Interviewer: A lone tryptophan sits in a helix near the end of our target, a DUF1652 domain-containing protein from Pseudomonas, and a 93-residue minibinder is modelled against it.

The target sequence is: MLSVLELRQIIEKGFLPRVCECRIQPDLSITVRVSDQATGRVDLLEAGIASQTLINSQAINKLVSELREDLAFCRQTRKRWARL

The starting binder is: MKVFSGVDEEGNELTGIILELEDGRVLFIAVHVRKEPPEGKPPTKLSIYKLPKKHSPPKEEPDYILEFDEKPKSEEEIVEKALKVAEEWLKKQ

Folding the sequences together gives this model.
Amino acid sequence: MLSVLELRQIIEKGFLPRVCECRIQPDLSITVRVSDQATGRVDLLEAGIASQTLINSQAINKLVSELREDLAFCRQTRKRWARL
Amino acid sequence: MKVFSGVDEEGNELTGIILELEDGRVLFIAVHVRKEPPEGKPPTKLSIYKLPKKHSPPKEEPDYILEFDEKPKSEEEIVEKALKVAEEWLKKQ
């Protein structure tokens, strides 16, 4: 059975070398914040992630893969809409 | 809910919010904070786009625009404002 610490370590390690902060909220939802080390810019903040099915490292790695897809989409969208 | 942000070389700030509603609708909300707004224009522009699905690119024309003088002090304030405006806009649909 994975601890909260182990869950956080797997998620945060899954984004190296990017800075990633993973927090588990009191309602057991997960918030993942991926940021640029040099600028502090938020590349992805995803909130409201259910934690109840994250019972082993395989499930957590699948989540990390999905979050990486979200990150790619957000970065592409930011690039398109940054010109004002 | 997904949030991202950026700052261009001129200091203009973007915060993007992708919101999936309980009924499956998806909104993209773009909040721009201008360093040098056009003459007579407020510094903050909030745009709402309806998306056909979660990863669809937004169209060039927003479905709703709100411009205002308040400059949010944090990402948390930007998100809070965006969710409130979106809620009120949805009630009027």

How do the two meet?

Designer: That tryptophan is the target's W81. The binder's sheet lays side chains against it and against F73 and T77 of the same helix, while the binder's first strand pairs with a target strand. Every structure and outcome we discuss comes from computation, not measurement.

Interviewer: Suppose I18T goes into the binder. What happens to binding?

Designer: It probably weakens a great deal. The binder's I18, on the second strand, rests against the target's F73, and with threonine there is no reliable model of the complex. A smaller, polar side chain is presumably a poor cover for that ring. The starting binder remains the working design.

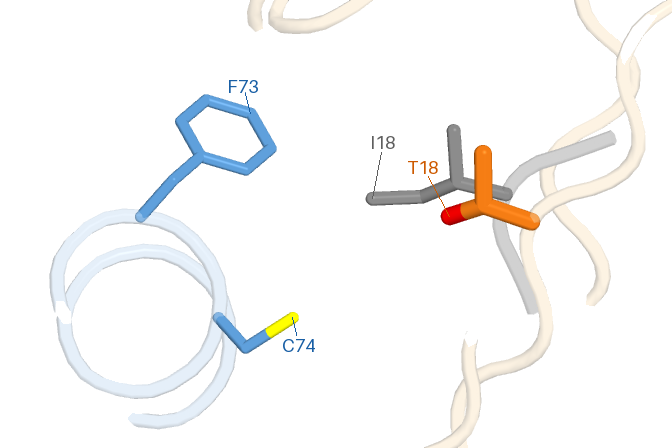
I18T beside target F73 and C74, with the old side chain in gray, the new one in orange and target residues in blue. Only one of the repeated predictions is pictured each time, with dashes for its possible hydrogen bonds; the discussion ignores those that don't recur across predictions.

Interviewer: How does F4D compare with the working design in affinity?

Designer: It is predicted to fall far short. The binder's F4 reaches from the first strand to the target's C74, T77 and R78. With aspartate, the binder finds no convincing position, likely because a small charged group cannot replace a broad nonpolar ring, even with an arginine nearby.

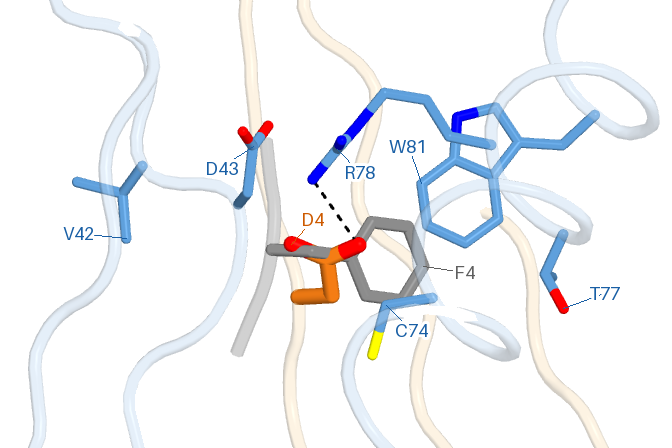
F4D among target residues including C74, T77, R78 and W81.

Interviewer: Would skipping I18M/P58Y mean missing a better binder?

Designer: No, predicted binding declines. Originally the binder's I18 meets target F73, while its loop residue P58 lies against target W81 and hydrogen bonds through its backbone to target R80. The new design has no dependable placement. Methionine may fit less snugly, or the loop may need proline's stiffness, but the two effects cannot be separated.

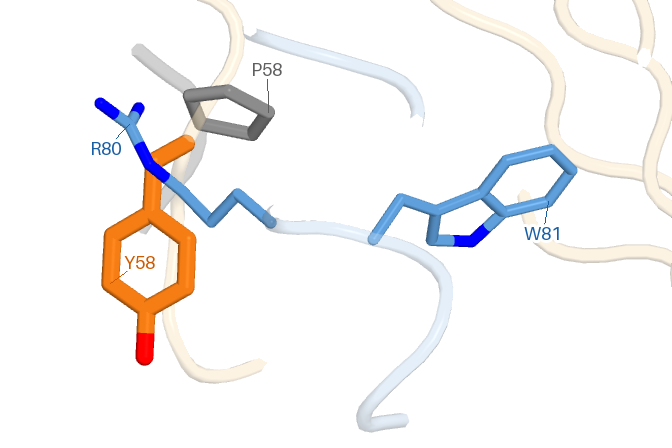
P58Y beside target R80 and W81.

Interviewer: Does F28L/V79I make this a weaker binder?

Designer: A stronger one, by prediction, so both mutations enter the working design. On the binder's third strand, F28 touches target T77 and W81, whereas leucine keeps only W81. That tryptophan gains binder F4 and A30 as neighbors, while losing its contact with binder P58 and a hydrogen bond from binder H32. Perhaps the smaller side chain lets it settle differently against the sheet. Position 79, in the binder's helix, has no lasting target contact either way, though it could share the credit.

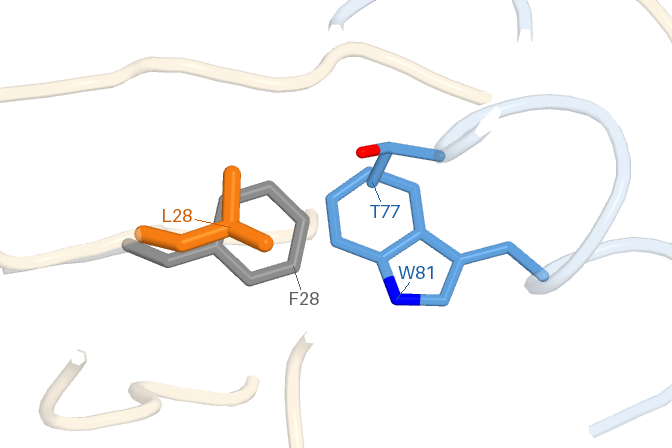
F28L beside target T77 and W81.

Interviewer: Say we engineer in F4N. Gain, loss, or no real change?

Designer: A large predicted loss. The binder's F4 now touches target W81 as well as C74, T77 and R78, and asparagine leaves no trustworthy complex. Since asparagine is neutral, charge alone probably doesn't explain the trouble with aspartate.

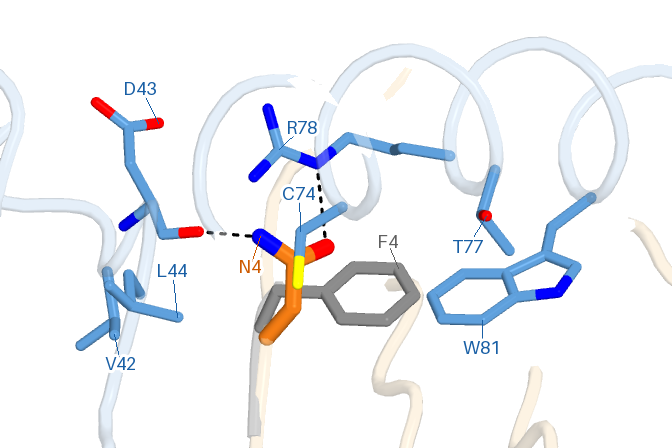
F4N with nearby target residues, including C74, T77, R78 and W81.

Interviewer: How does binding shift, if at all, with F4M?

Designer: Sharply downward, in the prediction. Methionine is nonpolar and fairly large, yet the binder can no longer be placed with confidence. I infer that this stretch of target helix, from C74 to W81, wants the flat, rigid shape of a ring as well.

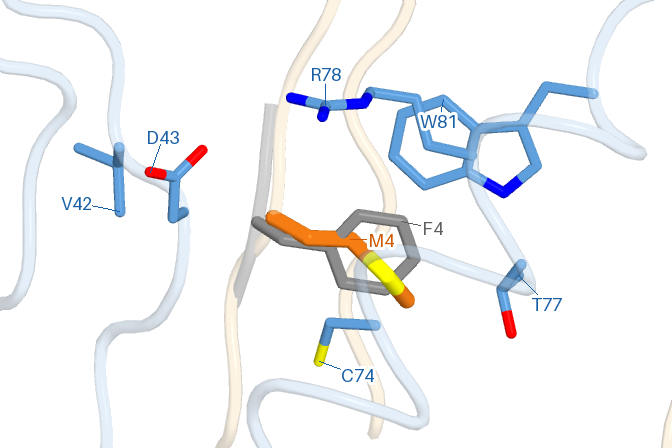
F4M facing target C74, T77, R78 and W81.

Interviewer: Suppose we introduce F4I. What happens then?

Designer: Binding likely becomes much weaker. No credible arrangement replaces phenylalanine's contacts with the target helix. Isoleucine generally suits a strand, but its bulk sits close to the backbone and probably cannot fill the same space. The binder keeps F4.

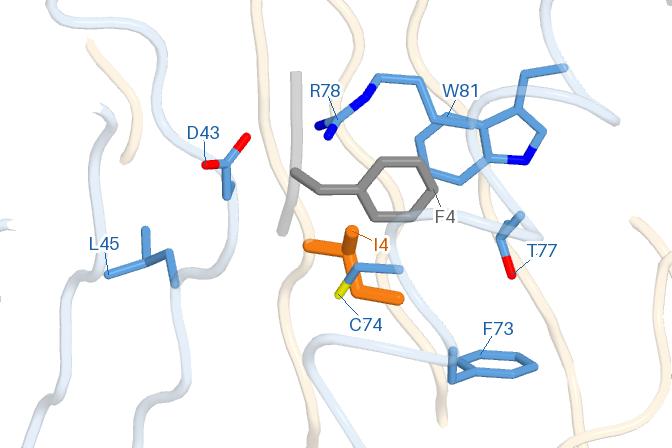
F4I with target residues including F73, C74, T77, R78 and W81.

Interviewer: How does S5L/L14S/A30W/K54I measure up to the working design?

Designer: It falls far below it in predicted affinity, with no reliable bound structure. Beforehand, binder S5 hydrogen bonds to target V42 and R78, binder L14 lies against target R78 and W81, binder A30 touches W81 too, and binder K54 just grazes target D70. Serine at 14 could strip cover from the target's tryptophan while the bulk at 30 crowds it, but no single mutation can be blamed.

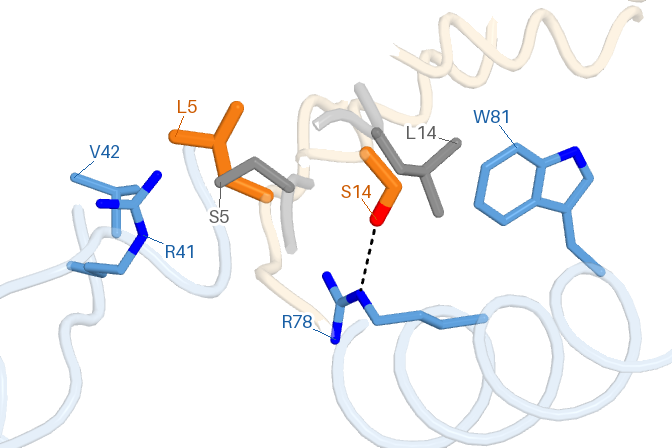
S5L and L14S with target R41, V42, R78 and W81.

Interviewer: If I leave out A30K, do I miss a better binder?

Designer: Yes, it is predicted to bind far better, and it joins the working design. Position 30, on the binder's third strand, touches target W81 as either alanine or lysine, and binder L14 loses its contact with target R78. Those contacts don't explain so large a gain. Lysine might lay its long chain along the tryptophan or bring its positive charge near the ring face, but that is inference.

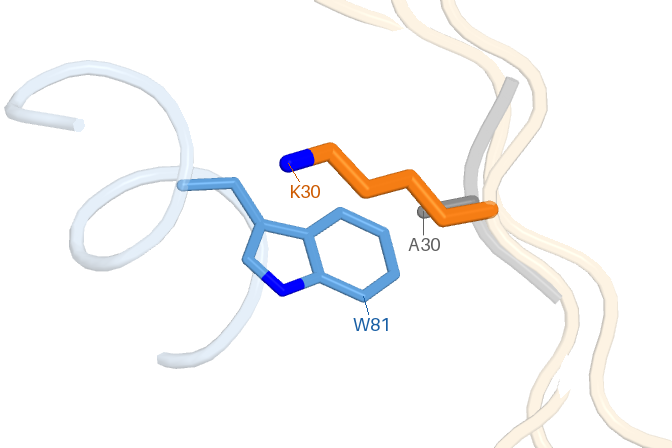
A30K beside target W81.

Interviewer: Is the binder any weaker with S5E/E13D/L28M/R34F?

Designer: No, it is expected to be stronger, and all four carry forward. Binder M28 reaches target F73, T77 and W81, where leucine meets only W81. On the first strand, binder E5 preserves the hydrogen bonds to target V42 and R78 and adds packing against target R41 and V42. Binder positions 13 and 34 make no steady contact before or after.

Elsewhere, binder P58 settles against target T77 and W81, while binder Y49 and L51 lose their packing on target W81 and F73, respectively. The longer side chains at 5 and 28 plausibly help, but neither is tested alone.

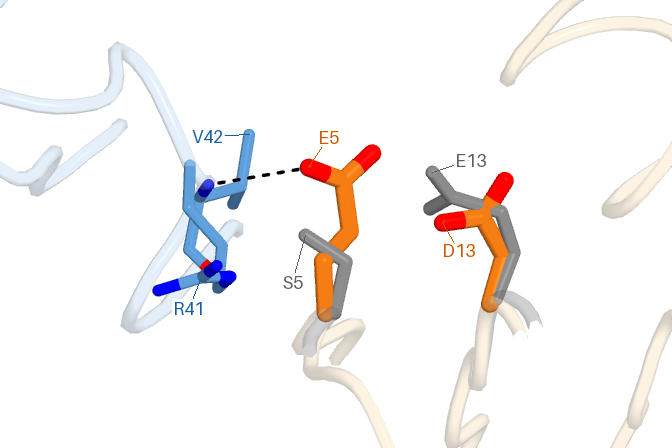
S5E and E13D, with target R41 and V42.

Interviewer: Say we add K92S. Is that a gain, a loss, or neither?

Designer: No real change is predicted, so the working design keeps K92. This position near the end of the binder's helix doesn't engage the target with either side chain.

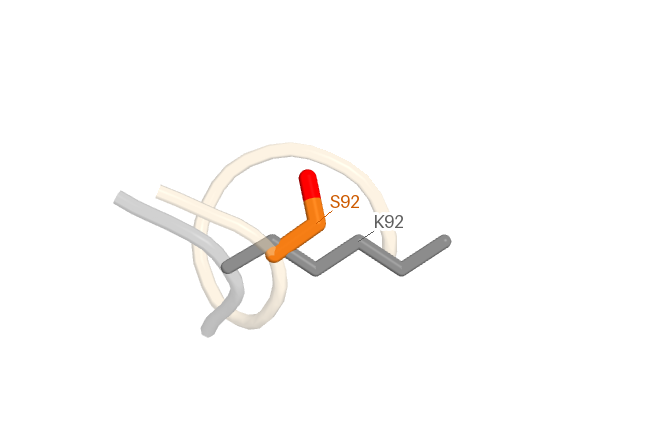
K92S, with no target residue close enough to draw.

Interviewer: Which way, if any, does F4V move binding?

Designer: Steeply down, according to the prediction. The binder's valine still touches target C74, R78 and W81, and trades T77 for D43. However, binder P58 comes away from target T77 and W81, and binder E9 loses a backbone hydrogen bond to target A82. The full ring seems to seat the helix in a way that supports contacts farther off.

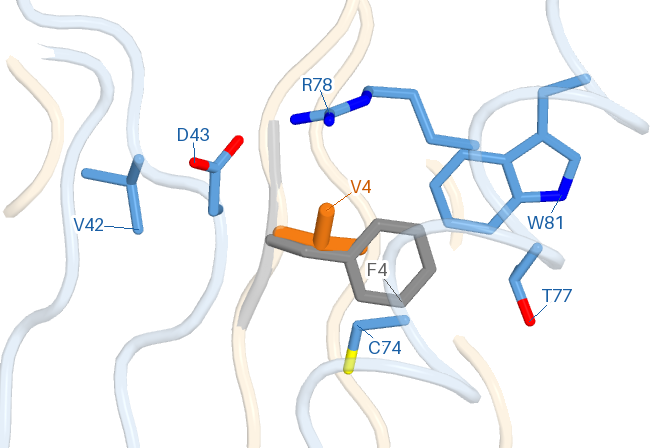
F4V among target residues including D43, C74, T77, R78 and W81.

Interviewer: Suppose the binder carries I17V. What follows?

Designer: Probably little change in binding, and it isn't kept. Neighbors in a strand point opposite ways, and unlike binder I18, position 17 has no stable target contact as either residue. A salt bridge appears between binder K2 and target D70, without evident benefit.

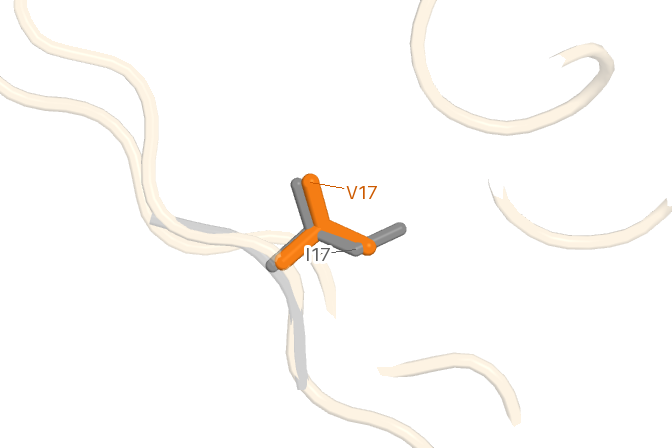
I17V, with no target residue near enough to show.

Interviewer: Where does W89Y stand against the working design?

Designer: It matches it closely in predicted affinity, so W89 stays. Neither aromatic residue at this spot in the binder's helix holds on to the target. The bridge from binder K2 to target D70 appears here too, again with no clear payoff.

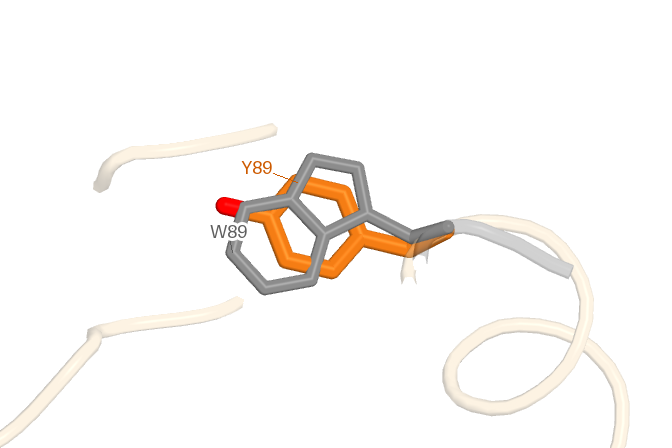
W89Y, with no target residue within drawing range.

Interviewer: Would dropping F4V/M28K cost us a better binder?

Designer: No, drop it, as computed binding is far worse. Binder F4 and M28 together cover the target helix from F73 to W81, and without them no dependable complex emerges. Lysine may put a charge into nonpolar packing, but F4V is already very damaging alone, so the effect of M28K is unclear.

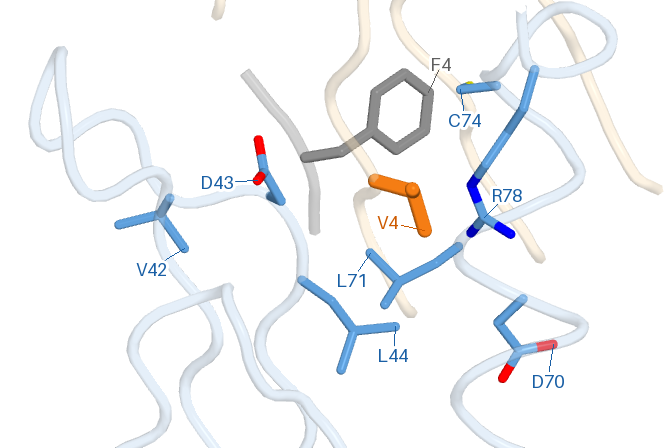
F4V with target residues including D43, L44, C74 and R78.

Interviewer: Does L51G weaken binding?

Designer: It strengthens it, in the prediction, and becomes part of the working design. On the binder's fourth strand, L51 only brushes target F73 by now, and glycine makes no steady contact. Meanwhile binder Y49 regains target W81, and binder P58 gains packing against target R80. Removing the side chain may let this strand and the following loop settle closer, an indirect benefit.

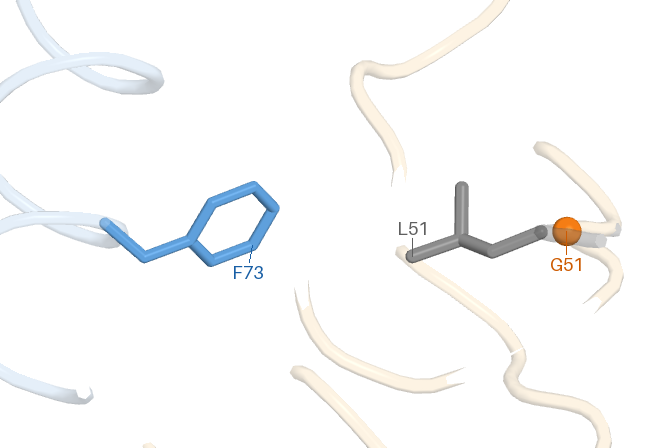
L51G beside target F73.

Interviewer: Say we put in K2R. Gain, loss, or much the same?

Designer: Much the same predicted binding, so K2 remains. On the binder's first strand, both residues lie against target L44, E46 and D70, and arginine adds salt bridges to the two acids. Their attraction may be offset by the cost of shedding water and fixing a flexible side chain.

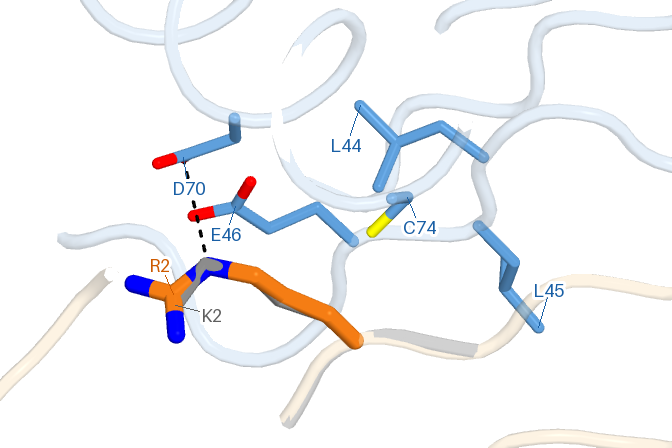
K2R with target residues including L44, E46 and D70.

Interviewer: Does binding shift either way with E10R?

Designer: It isn't expected to, and the mutation is left out. This binder loop position leans on target L84 as glutamate or arginine. The contact probably uses the carbon stretch that both share, which would make the charge reversal unimportant.

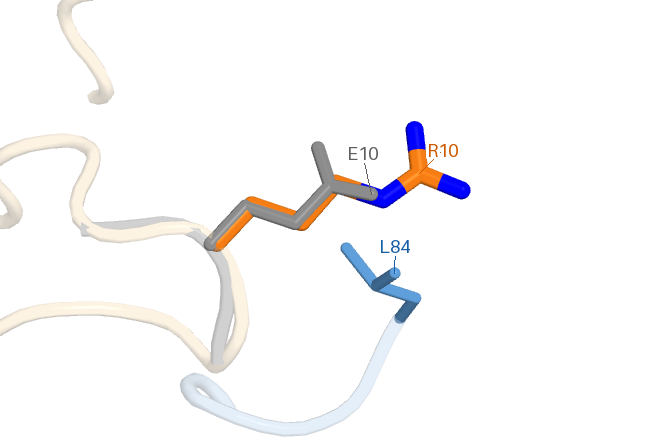
E10R beside target L84.

Interviewer: Suppose we make L14I. What does binding do?

Designer: It likely changes very little, and L14 stays. Both isomers touch target W81 from the binder's second strand, so this contact appears to tolerate different branching in a nonpolar side chain of the same size.

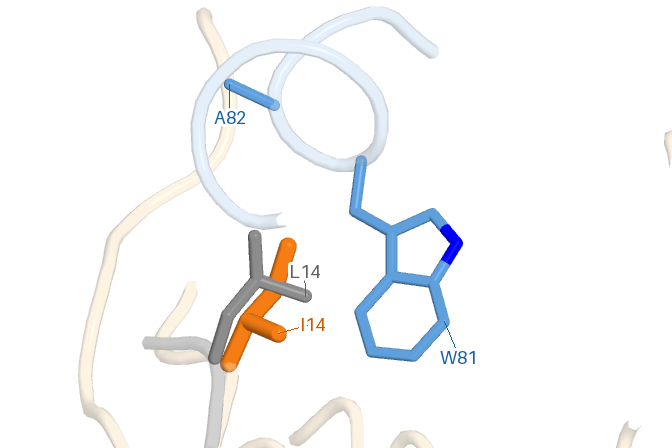
L14I beside target W81 and A82.

Interviewer: Which design comes out best overall?

Designer: The one carrying S5E/E13D/F28M/A30K/R34F/L51G/V79I relative to the start. It is predicted to bind far better than the starting binder, and its interface is modelled with confidence.

Its sequence is: MKVFEGVDEEGNDLTGIILELEDGRVLMIKVHVFKEPPEGKPPTKLSIYKGPKKHSPPKEEPDYILEFDEKPKSEEEIIEKALKVAEEWLKKQ

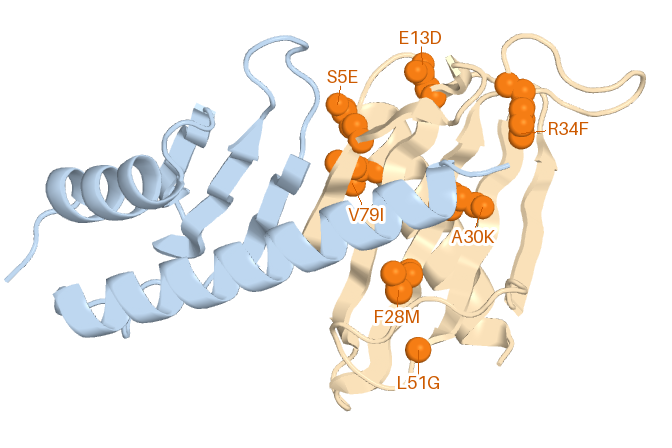
The whole final complex, with the target in pale blue, the binder in pale orange and side chains that differ from the start as orange spheres.

Interviewer: So what does this target want from a binder?

Designer: The predictions favor a paired strand next to a well-covered helix. Binder M1, V3 and E5 form backbone hydrogen bonds with target A47, L45 and V42. From that strand, binder F4 spans target C74, T77, R78 and W81. Phenylalanine there is the clearest preference, since every replacement tried, whether charged, polar or aliphatic, does far worse.

Around target W81, they favor the binder's lysine at 30, the largest gain from a single mutation, with leucine or isoleucine at 14 and support from Y49 and P58. Target F73 is best served by the binder's isoleucine at 18. Methionine at binder position 28 links both target rings, though its evidence comes from a combined design, and glycine beats leucine at 51. At the edges, binder H55 hydrogen bonds to target D70, and binder E9 and E75 form salt bridges with target R83 and R33, none of them tested by mutation.

Extra salt bridges from binder position 2, a charge reversal at 10 and the swaps at 17, 89 and 92 bring no predicted gain. Above all, the predictions argue against giving up the binder's ring at 4 or putting a small polar side chain at 18.